# Recognizing a mixed polar and aromatic surface on a Bacillus DUF3168 protein

A surface that mixes acidic, basic and aromatic groups poses a problem of matching. Its polar groups give up water when covered and need partners in return, while its rings and aliphatic side chains call for a complementary shape. Here such a surface, on a DUF3168 domain-containing protein from Bacillus, was paired with a 64-residue helical minibinder. Every structure and binding outcome below came from computation, not experiment.

Target sequence: MKKLIQGVHEMLIDCVGTPLNIDVFYREADEENIKLPYLVYNSQSDSSLYKYKEDFTFTVELWGIDEHYGLLDEATDRIKKCINDNILHDCCSPLLVSSRFVSRMDVPVEDQRLRSKEVRFRVSYYE

Starting binder: SSLERLLERHLEVIREGGPYAENHVRDFVELVRDYPDSVSERARELKREALEFAREHGFEIDDQ

This is the structural model for those sequences.
Amino acid sequence: MKKLIQGVHEMLIDCVGTPLNIDVFYREADEENIKLPYLVYNSQSDSSLYKYKEDFTFTVELWGIDEHYGLLDEATDRIKKCINDNILHDCCSPLLVSSRFVSRMDVPVEDQRLRSKEVRFRVSYYE
Amino acid sequence: SSLERLLERHLEVIREGGPYAENHVRDFVELVRDYPDSVSERARELKREALEFAREHGFEIDDQ
């Protein structure tokens, strides 16, 4: 699990964080000095009875303001491409890991100045 | 490509013929089917090899 999370973090940094200058956080962002835009993600183990693999659902939250709307769309597109290309397999080496895109959506936010997008993908870990 | 490396690793597990070889063949086929825009000529060759392995060992694989 620890190595899987490290690989996902590396993938998100490589695909989104570095090229788009978006801060990447696992589970929680630094509330005191949060700079927009930022990305925070969480994982959830699925209740799988498979003996040969374990499945995890990852939820990515992208946050920004109006001026970031196009940037957040690009971040989502990059995540989808990296997931579909299975970049995660390389980032998690030597683990045998596959990934698939699940969904993307705009998230309604009460604060009209904020924009939020959600991306979900599934990761299968074999062993 | 990363996808090709992943498929090669799946095929290595399949060739070992362990108790989960059939599961890995199914997951391999679904992986290639689910991402048609990412599929390369090499990935298609790897898929053909996995399906041939399944036929030789009597695995029931839905490739449609």
């Amino acid at each position: 699990m620890k190595k899987l999370i490290q690989g996902v973090h590396e993938m998100l940094i490589d695909c989104v964080g570095t090229p788009l200058n978006i801060d990447v956080f696992y589970r929680e962002a630094d509330e005191e000095n949060i700079k927009l835009p930022y990305l925070v993600y969480n994982s959830q183990s699925d209740s799988s009875l498979y003996k040969y693999k374990e499945d995890f659902t990852f939820t990515v939250e992208l946050w920004g303001i109006d001026e970031h709307y196009g940037l957040l769309d690009e971040a989502t597109d990059r995540i989808k491409k990296c997931i579909n290309d299975n970049i995660l397999h390389d980032c998690c080496s030597p683990l045998l890991v596959s990934s698939r895109f699940v969904s993307r959506m705009d998230v309604p936010v009460e604060d009209q100045r904020l924009r939020s997008k959600e991306v979900r993908f599934r990761v299968s870990y074999y062993e | 490509s990363s996808l090709e490396r992943l498929l090669e690793r799946h095929l290595e597990v399949i060739r070992e013929g362990g108790p989960y070889a059939e599961n890995h063949v199914r997951d391999f086929v679904e992986l290639v089917r689910d991402y048609p825009d990412s599929v390369s000529e090499r990935a298609r060759e790897l898929k053909r090899e996995a399906l041939e392995f399944a036929r030789e060992h009597g695995f029931e694989i839905d490739d449609q």

The binder's first helix lay against the target's Asn86, Ile87, His89, Asp90 and nearby strands. Its second helix faced the target's Tyr52, Lys53 and Tyr126, and the following loop reached the target's Asn84. All mutations were made in the binder, each on the best design so far.

## The two helices and the adjoining loop

Round 1 was Arg9→His + Tyr20→Asn + Tyr35→His. Arg9, in the first helix, lay against the target's His89 and Leu96 and hydrogen-bonded to the Pro94 backbone. Tyr20, in the second, rested on the target's Lys51 and Tyr52. Tyr35, in the loop, met the target's Asn84 and Arg100 and bonded to the Ser99 backbone. In terms of predicted binding, the combination was a step backward from the starting design. No reliable placement emerged, and the loss could not be assigned among the three shortened side chains.

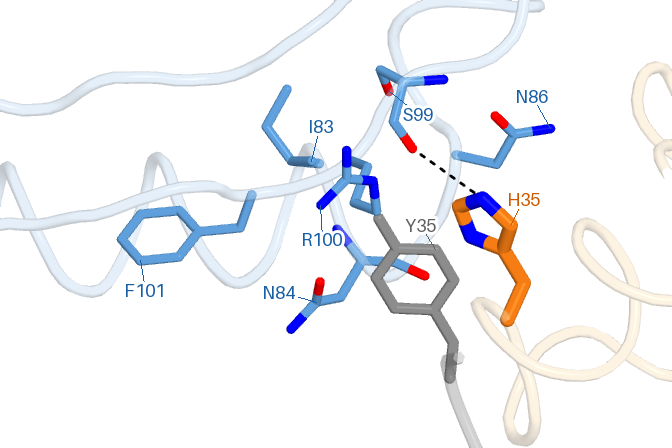
Tyr35→His, with the old side chain in gray, the new one in orange, and target residues including Asn84, Asn86, Ser99 and Arg100 in blue. Dashes in these pictures mark polar contacts in a single prediction; the text goes by what most predictions agree on, which may be fewer bonds.

Round 2 returned to the start with Leu3→Phe + Arg9→Ala + Tyr20→Asn, where Leu3, in the first helix, had a backbone-to-backbone hydrogen bond with the target's Asp85. These mutations strengthened predicted binding, and all were carried forward. Phe3 only grazed the target's Asp85 and Asn86, Ala9 had slight contact with its His89 and Leu96, and Asn20 still rested on its Tyr52. The binder's His10 gained the target's Leu96, while the binder's His24 gained the target's Tyr52 and a hydrogen bond to the Glu127 backbone. Meanwhile, binder Asp27 lost its bond to target Tyr126, and binder Tyr35 left target Arg100. Trimming two large side chains may have let the helices settle differently, although no mutation was isolated.

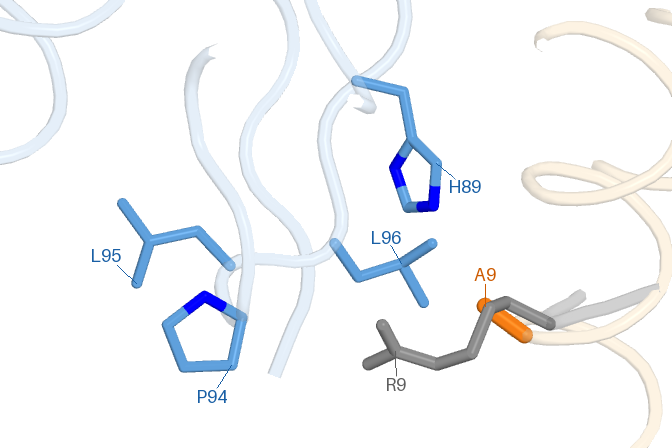
Arg9→Ala beside the target's His89, Pro94, Leu95 and Leu96.

Round 3 tested Phe3→Asn + Leu31→Ser. Phe3 lay at the fringe of the interface, and Leu31, in the second helix, brushed the target's Ser98. The predicted interaction suffered greatly, and the variant had no well-defined position on the target. Such light contacts hardly explained the loss. Replacing two hydrophobic residues with small polar ones may have loosened the binder's own packing.

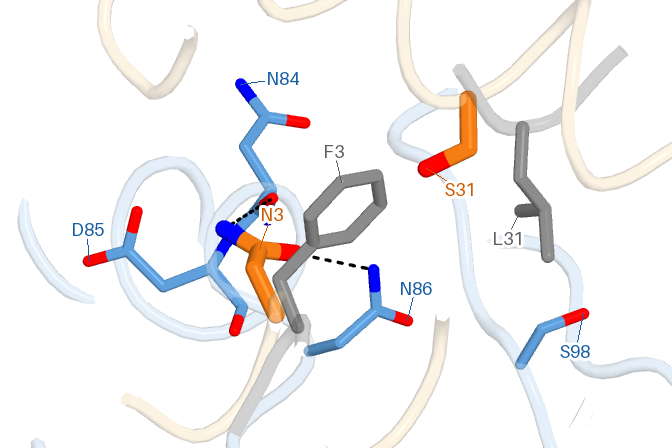
Phe3→Asn + Leu31→Ser near the target's Asn84, Asp85, Asn86 and Ser98.

## The first helix, opposite the target's His89 and Asp90

Round 4 introduced Ala9→His alone, at the methyl group that skimmed the target's His89 and Leu96. Once it was made, the modelled interaction was severely undermined, and the binder could not be placed with confidence. A rigid imidazole may fit poorly where alanine takes little room and the original arginine could bend.

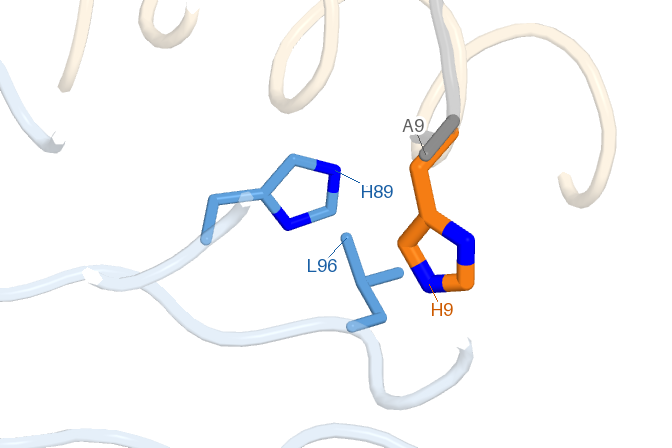
Ala9→His, laid onto the earlier design's pose, beside the target's His89 and Leu96.

Round 5 combined Arg5→Gln + Leu6→Asp + Tyr35→Met. Arg5 formed a salt bridge with the target's Asp90, and Leu6 nestled against the target's Asn86, His89 and Ser98. Tyr35 retained its contacts with the target's Asn84 and Ser99 backbone. The computed verdict was a probable, large impairment, with no dependable binding geometry. Losing an ion pair, burying a carboxylate or removing the loop's polar ring could each have contributed.

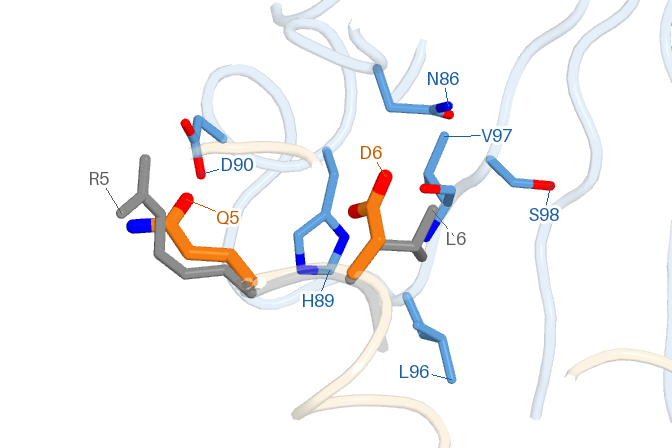
Arg5→Gln + Leu6→Asp, laid onto the earlier design's pose, near the target's Asn86, His89, Asp90 and Ser98.

Round 6 altered the same salt-bridging arginine and packed leucine through Arg5→His + Leu6→Ala. With these in place, the binder was predicted to bind much worse, and its placement was again uncertain. Histidine is shorter than arginine and mostly neutral, while alanine would leave much of the leucine's space empty. Either change could have been responsible.

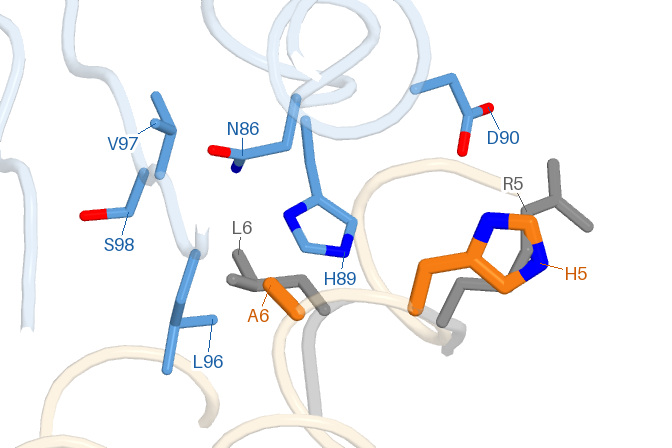
Arg5→His + Leu6→Ala, laid onto the earlier design's pose, near the target's Asn86, His89, Asp90 and Ser98.

Round 7 made only Arg5→Glu, reversing the charge paired with the target's Asp90. For predicted binding, this was a long step backward from the best design so far, and no convincing complex formed. Two facing carboxylates would be expected to repel. The glutamine and histidine variants were also consistent with a need for positive charge here, though only glutamate was tested alone.

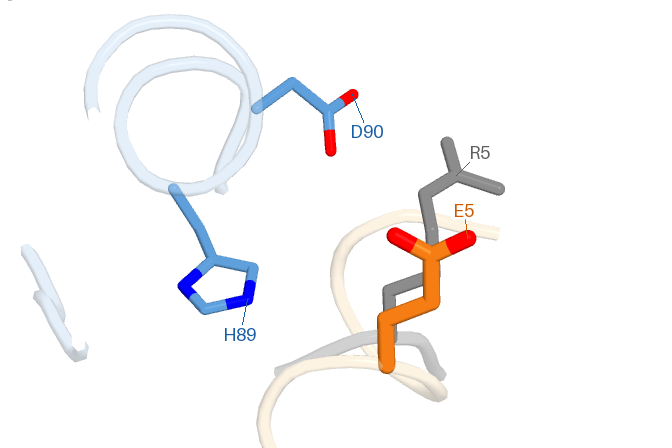
Arg5→Glu beside the target's His89 and Asp90.

## The loop and first helix around the target's Asn84 and Asn86

Round 8 paired Tyr35→His + Phe59→Trp. Tyr35 lay on the target's Asn84 and bonded to the Ser99 backbone, whereas Phe59, in a loop near the binder's C-terminus, had no persistent contact with the target. The pair strengthened modelled binding and was retained. His35 kept both interactions and added a hydrogen bond to the target's Asn86, and the binder's Leu31 now sat firmly against the target's Ser98. Trp59 stayed off the interface. An imidazole, able to donate and accept hydrogen bonds, plausibly suited this polar patch, but an indirect contribution from the tryptophan could not be excluded. His35 had also appeared in round 1, a reminder that a combination's result need not apply to each member.

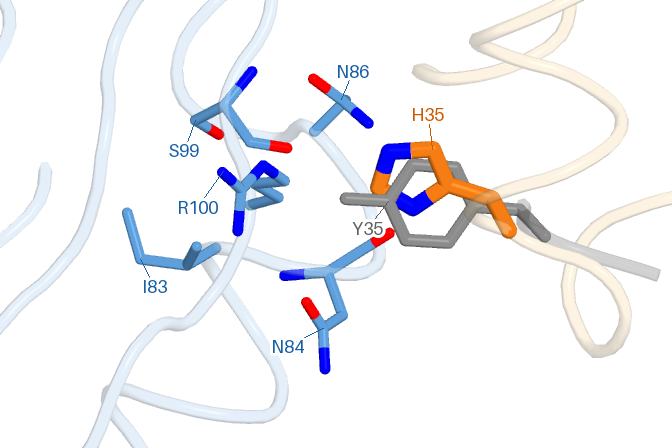
Tyr35→His among the target's Asn84, Asn86, Ser99 and Arg100.

Round 9 tried Leu6→Gly + Ser38→Asn. Leu6 filled the space by the target's Asn86, His89 and Ser98, and Ser38, in the loop, lightly touched the target's Asn84 and Asp85. The computed interaction suffered heavily, leaving no trustworthy pose. Glycine removes the side chain and tends to destabilize helices. Every replacement of Leu6 had accompanied a large loss, suggesting a need for hydrophobic bulk, although each came with another mutation.

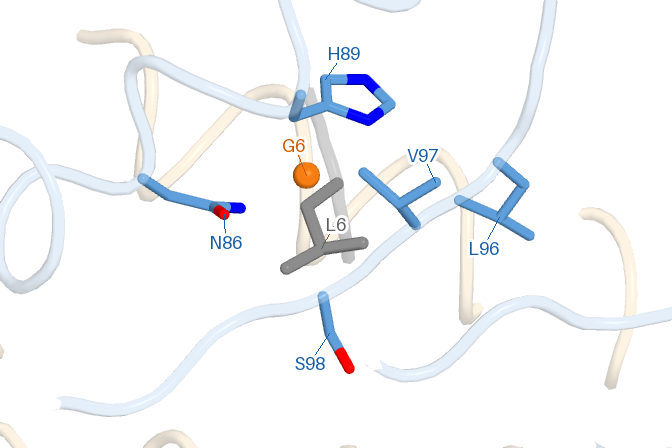
Leu6→Gly opposite the target's Asn86, His89, Leu96 and Ser98.

Round 10 was Phe3→Lys + Ala9→Leu, at residues with only glancing contacts, to the target's Asp85 and Asn86 and to its His89 and Leu96, respectively. With these made, the predicted interaction was badly undermined, and the binder found no settled orientation. Lysine might have disrupted hydrophobic packing despite the nearby acid, or the branched leucine might have crowded position 9.

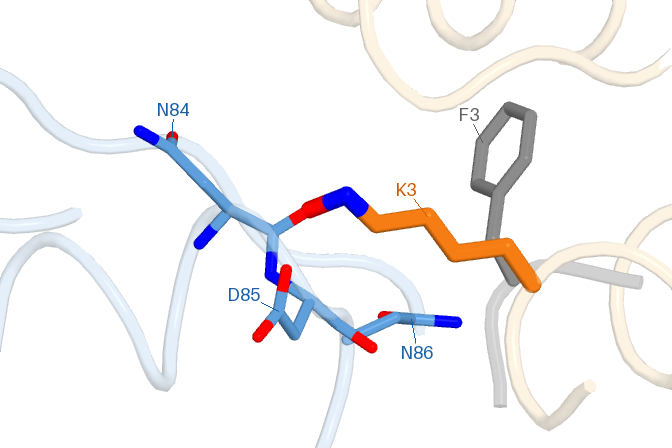
Phe3→Lys near the target's Asn84, Asp85 and Asn86.

Round 11 revisited Ala9→His opposite the target's His89 and Leu96, now in the design carrying His35 and Trp59. The prediction was once more a probable, severe impairment. This time the contacts could be read: His9 pressed against the target's Leu96, but the binder's His24 lost its hydrogen bond to the target's Glu127 backbone. The ring may have shifted the binder, gaining local contact at a cost to the other helix.

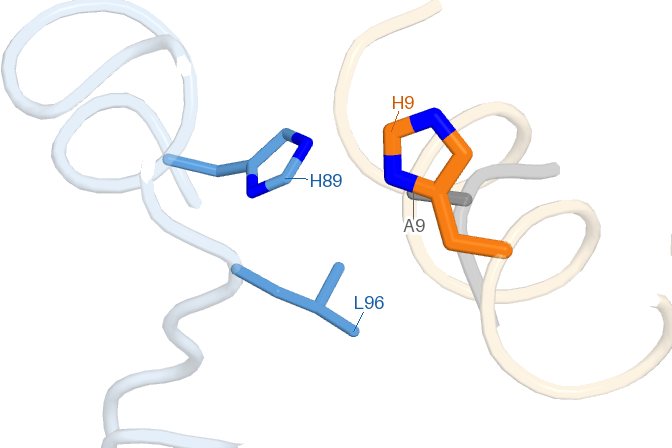
Ala9→His next to the target's His89 and Leu96.

Round 12 made Ser38→Leu, enlarging the loop residue that brushed the target's Asn84 and Asp85. The resulting binder was expected to bind far worse. Leu38 leaned on the target's Asp85, while the binder's His35 lost its hydrogen bonds to the target's Asn86 and Ser99 backbone. Hydrocarbon is a poor partner for a carboxylate, and the added bulk probably displaced the loop. The earlier asparagine variant also fitted a preference for a small residue here.

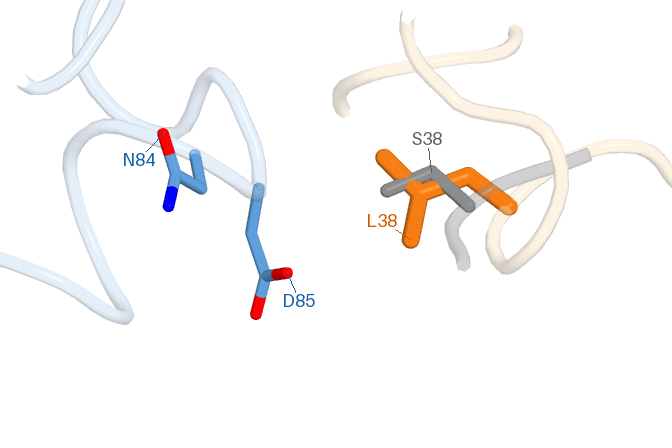
Ser38→Leu beside the target's Asn84 and Asp85.

## The helical faces, from the target's Tyr52 to Asp90

Round 13 combined Phe3→Leu + Asp27→Glu. Phe3 skirted the target's Asp85 and Asn86. Asp27, in the second helix, lay against the target's Tyr52 and Tyr126, hydrogen-bonding to the former and forming a salt bridge with the target's Lys53. In predicted binding, the variant was a step back from the best design so far. Leu3 remained peripheral, Glu27 kept the aspartate's contacts and added a bond to the target's Tyr126, and binder Ala9 closed on target Leu96. However, the binder's His24, Leu31 and His35 lost their packing against the target's Tyr52, Ser98 and Asn84, respectively. The extra methylene may have held the second helix away, though the change at position 3 could share responsibility.

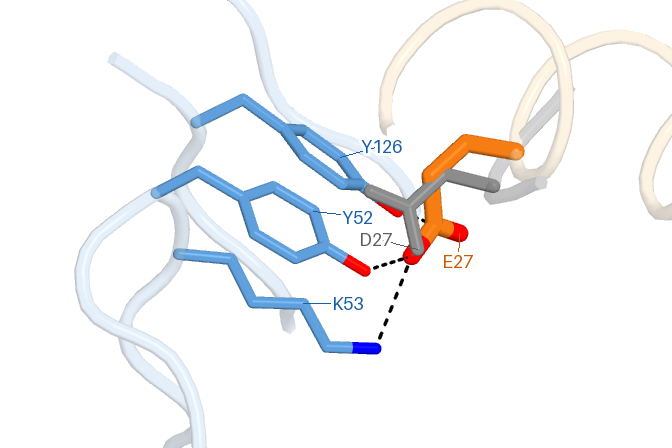
Asp27→Glu among the target's Tyr52, Lys53 and Tyr126.

Round 14 made Phe28→Leu, at a second-helix position with no lasting target contact. The mutation strengthened predicted binding and was kept. Leu28 also stayed clear of the target, so the contacts did not explain the gain. Better packing within the binder was one possibility.

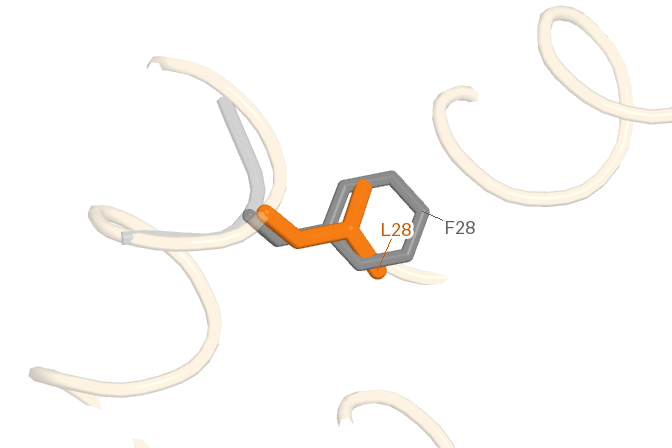
Phe28→Leu, with no target residue close enough to be drawn.

Round 15 tested Ser2→Gln + Val13→Ile in the first helix. Ser2 rested on the target's Ile87 and hydrogen-bonded to its Asp90, while Val13 grazed the target's Leu96. The modelled interaction suffered sharply. Yet Gln2 kept the serine's interactions and lay more fully against the target's Asp90, Ile13 brushed the target's Leu96 and Glu127, and binder Asp34 reached target Arg100. These contacts offered no clear reason for the loss.

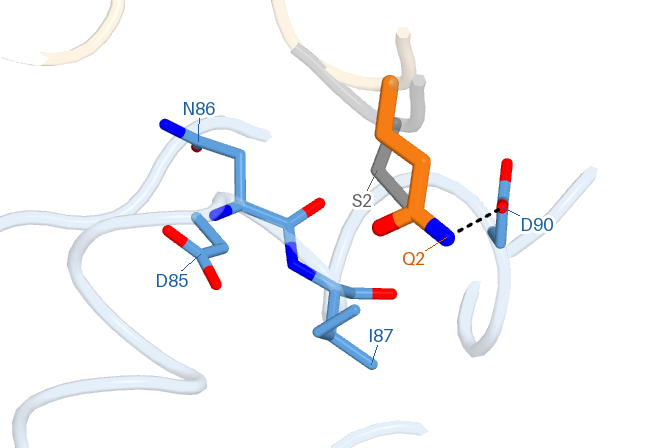
Ser2→Gln near the target's Asp85, Asn86, Ile87 and Asp90.

Round 16 was Asn23→Asp + Asp27→Phe, both in the second helix. Asn23 rested on the target's Tyr52, and Asp27 linked that tyrosine with the target's Lys53 and Tyr126. After these mutations, the computed interaction was greatly undermined. Asp23 stayed on the target's Tyr52, and Phe27 spread across the target's Tyr50, Tyr52, Lys53 and Tyr126, but without the salt bridge or hydrogen bond. Binder His24 lost target Tyr52, and the first helix's contacts shifted. Broader aromatic contact apparently did not replace the polar pairing, although the new charge at position 23 may also have mattered.

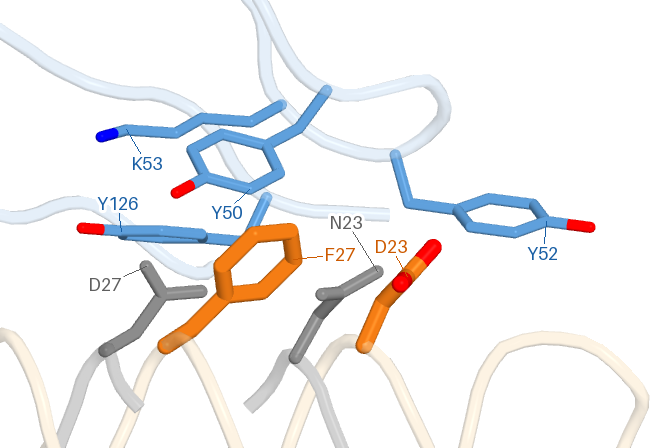
Asn23→Asp + Asp27→Phe among the target's Tyr50, Tyr52, Lys53 and Tyr126.

## The interface as a whole

The best design overall came from round 14 and carried Leu3→Phe + Arg9→Ala + Tyr20→Asn + Phe28→Leu + Tyr35→His + Phe59→Trp. It was predicted to bind far better than the start, with a confidently modelled interface.

Final binder: SSFERLLEAHLEVIREGGPNAENHVRDLVELVRDHPDSVSERARELKREALEFAREHGWEIDDQ

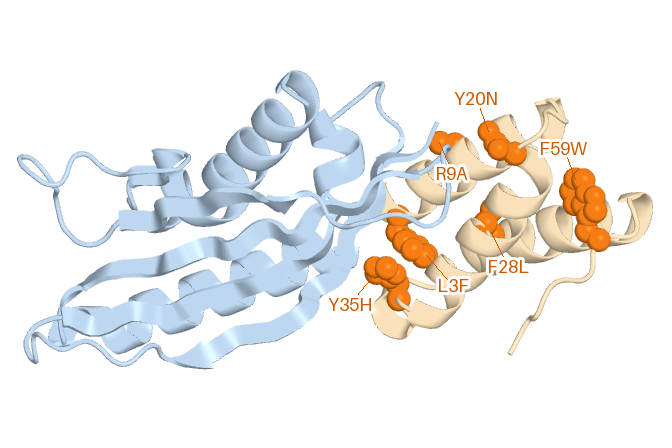
The final complex, with the target in pale blue, the binder in pale orange, and side chains that differ from the start as orange spheres.

Along the first helix, the predictions favored a positive charge at position 5 for the target's Asp90 and a leucine-sized hydrophobe at 6 against its Asn86, His89 and Ser98. Alanine suited position 9, and a hydrophobic residue appeared preferable at 3. The binder's Ser2 also engaged the target's Ile87 and Asp90, and the binder's His10 covered the target's Leu96 and Tyr126.

Along the second helix, they favored a short carboxylate at 27 for the target's Lys53 and Tyr52, with leucine beside it at 28. The binder's Asn20, Asn23 and His24 lined the target's Tyr52, with His24 also meeting the target's Tyr126 and Glu127 backbone, and binder Leu31 covered target Ser98. In the loop, they favored a hydrogen-bonding histidine at 35 for the target's Asn86 and Ser99, with a small serine at 38.

The clearest things to avoid, each tested alone, were a negative charge at 5, histidine at 9 and leucine at 38. Combined mutations also argued against shrinking Leu6 or replacing Asp27. On this surface, the predictions repeatedly disfavored added bulk that gained a local contact while costing hydrogen bonds or a salt bridge.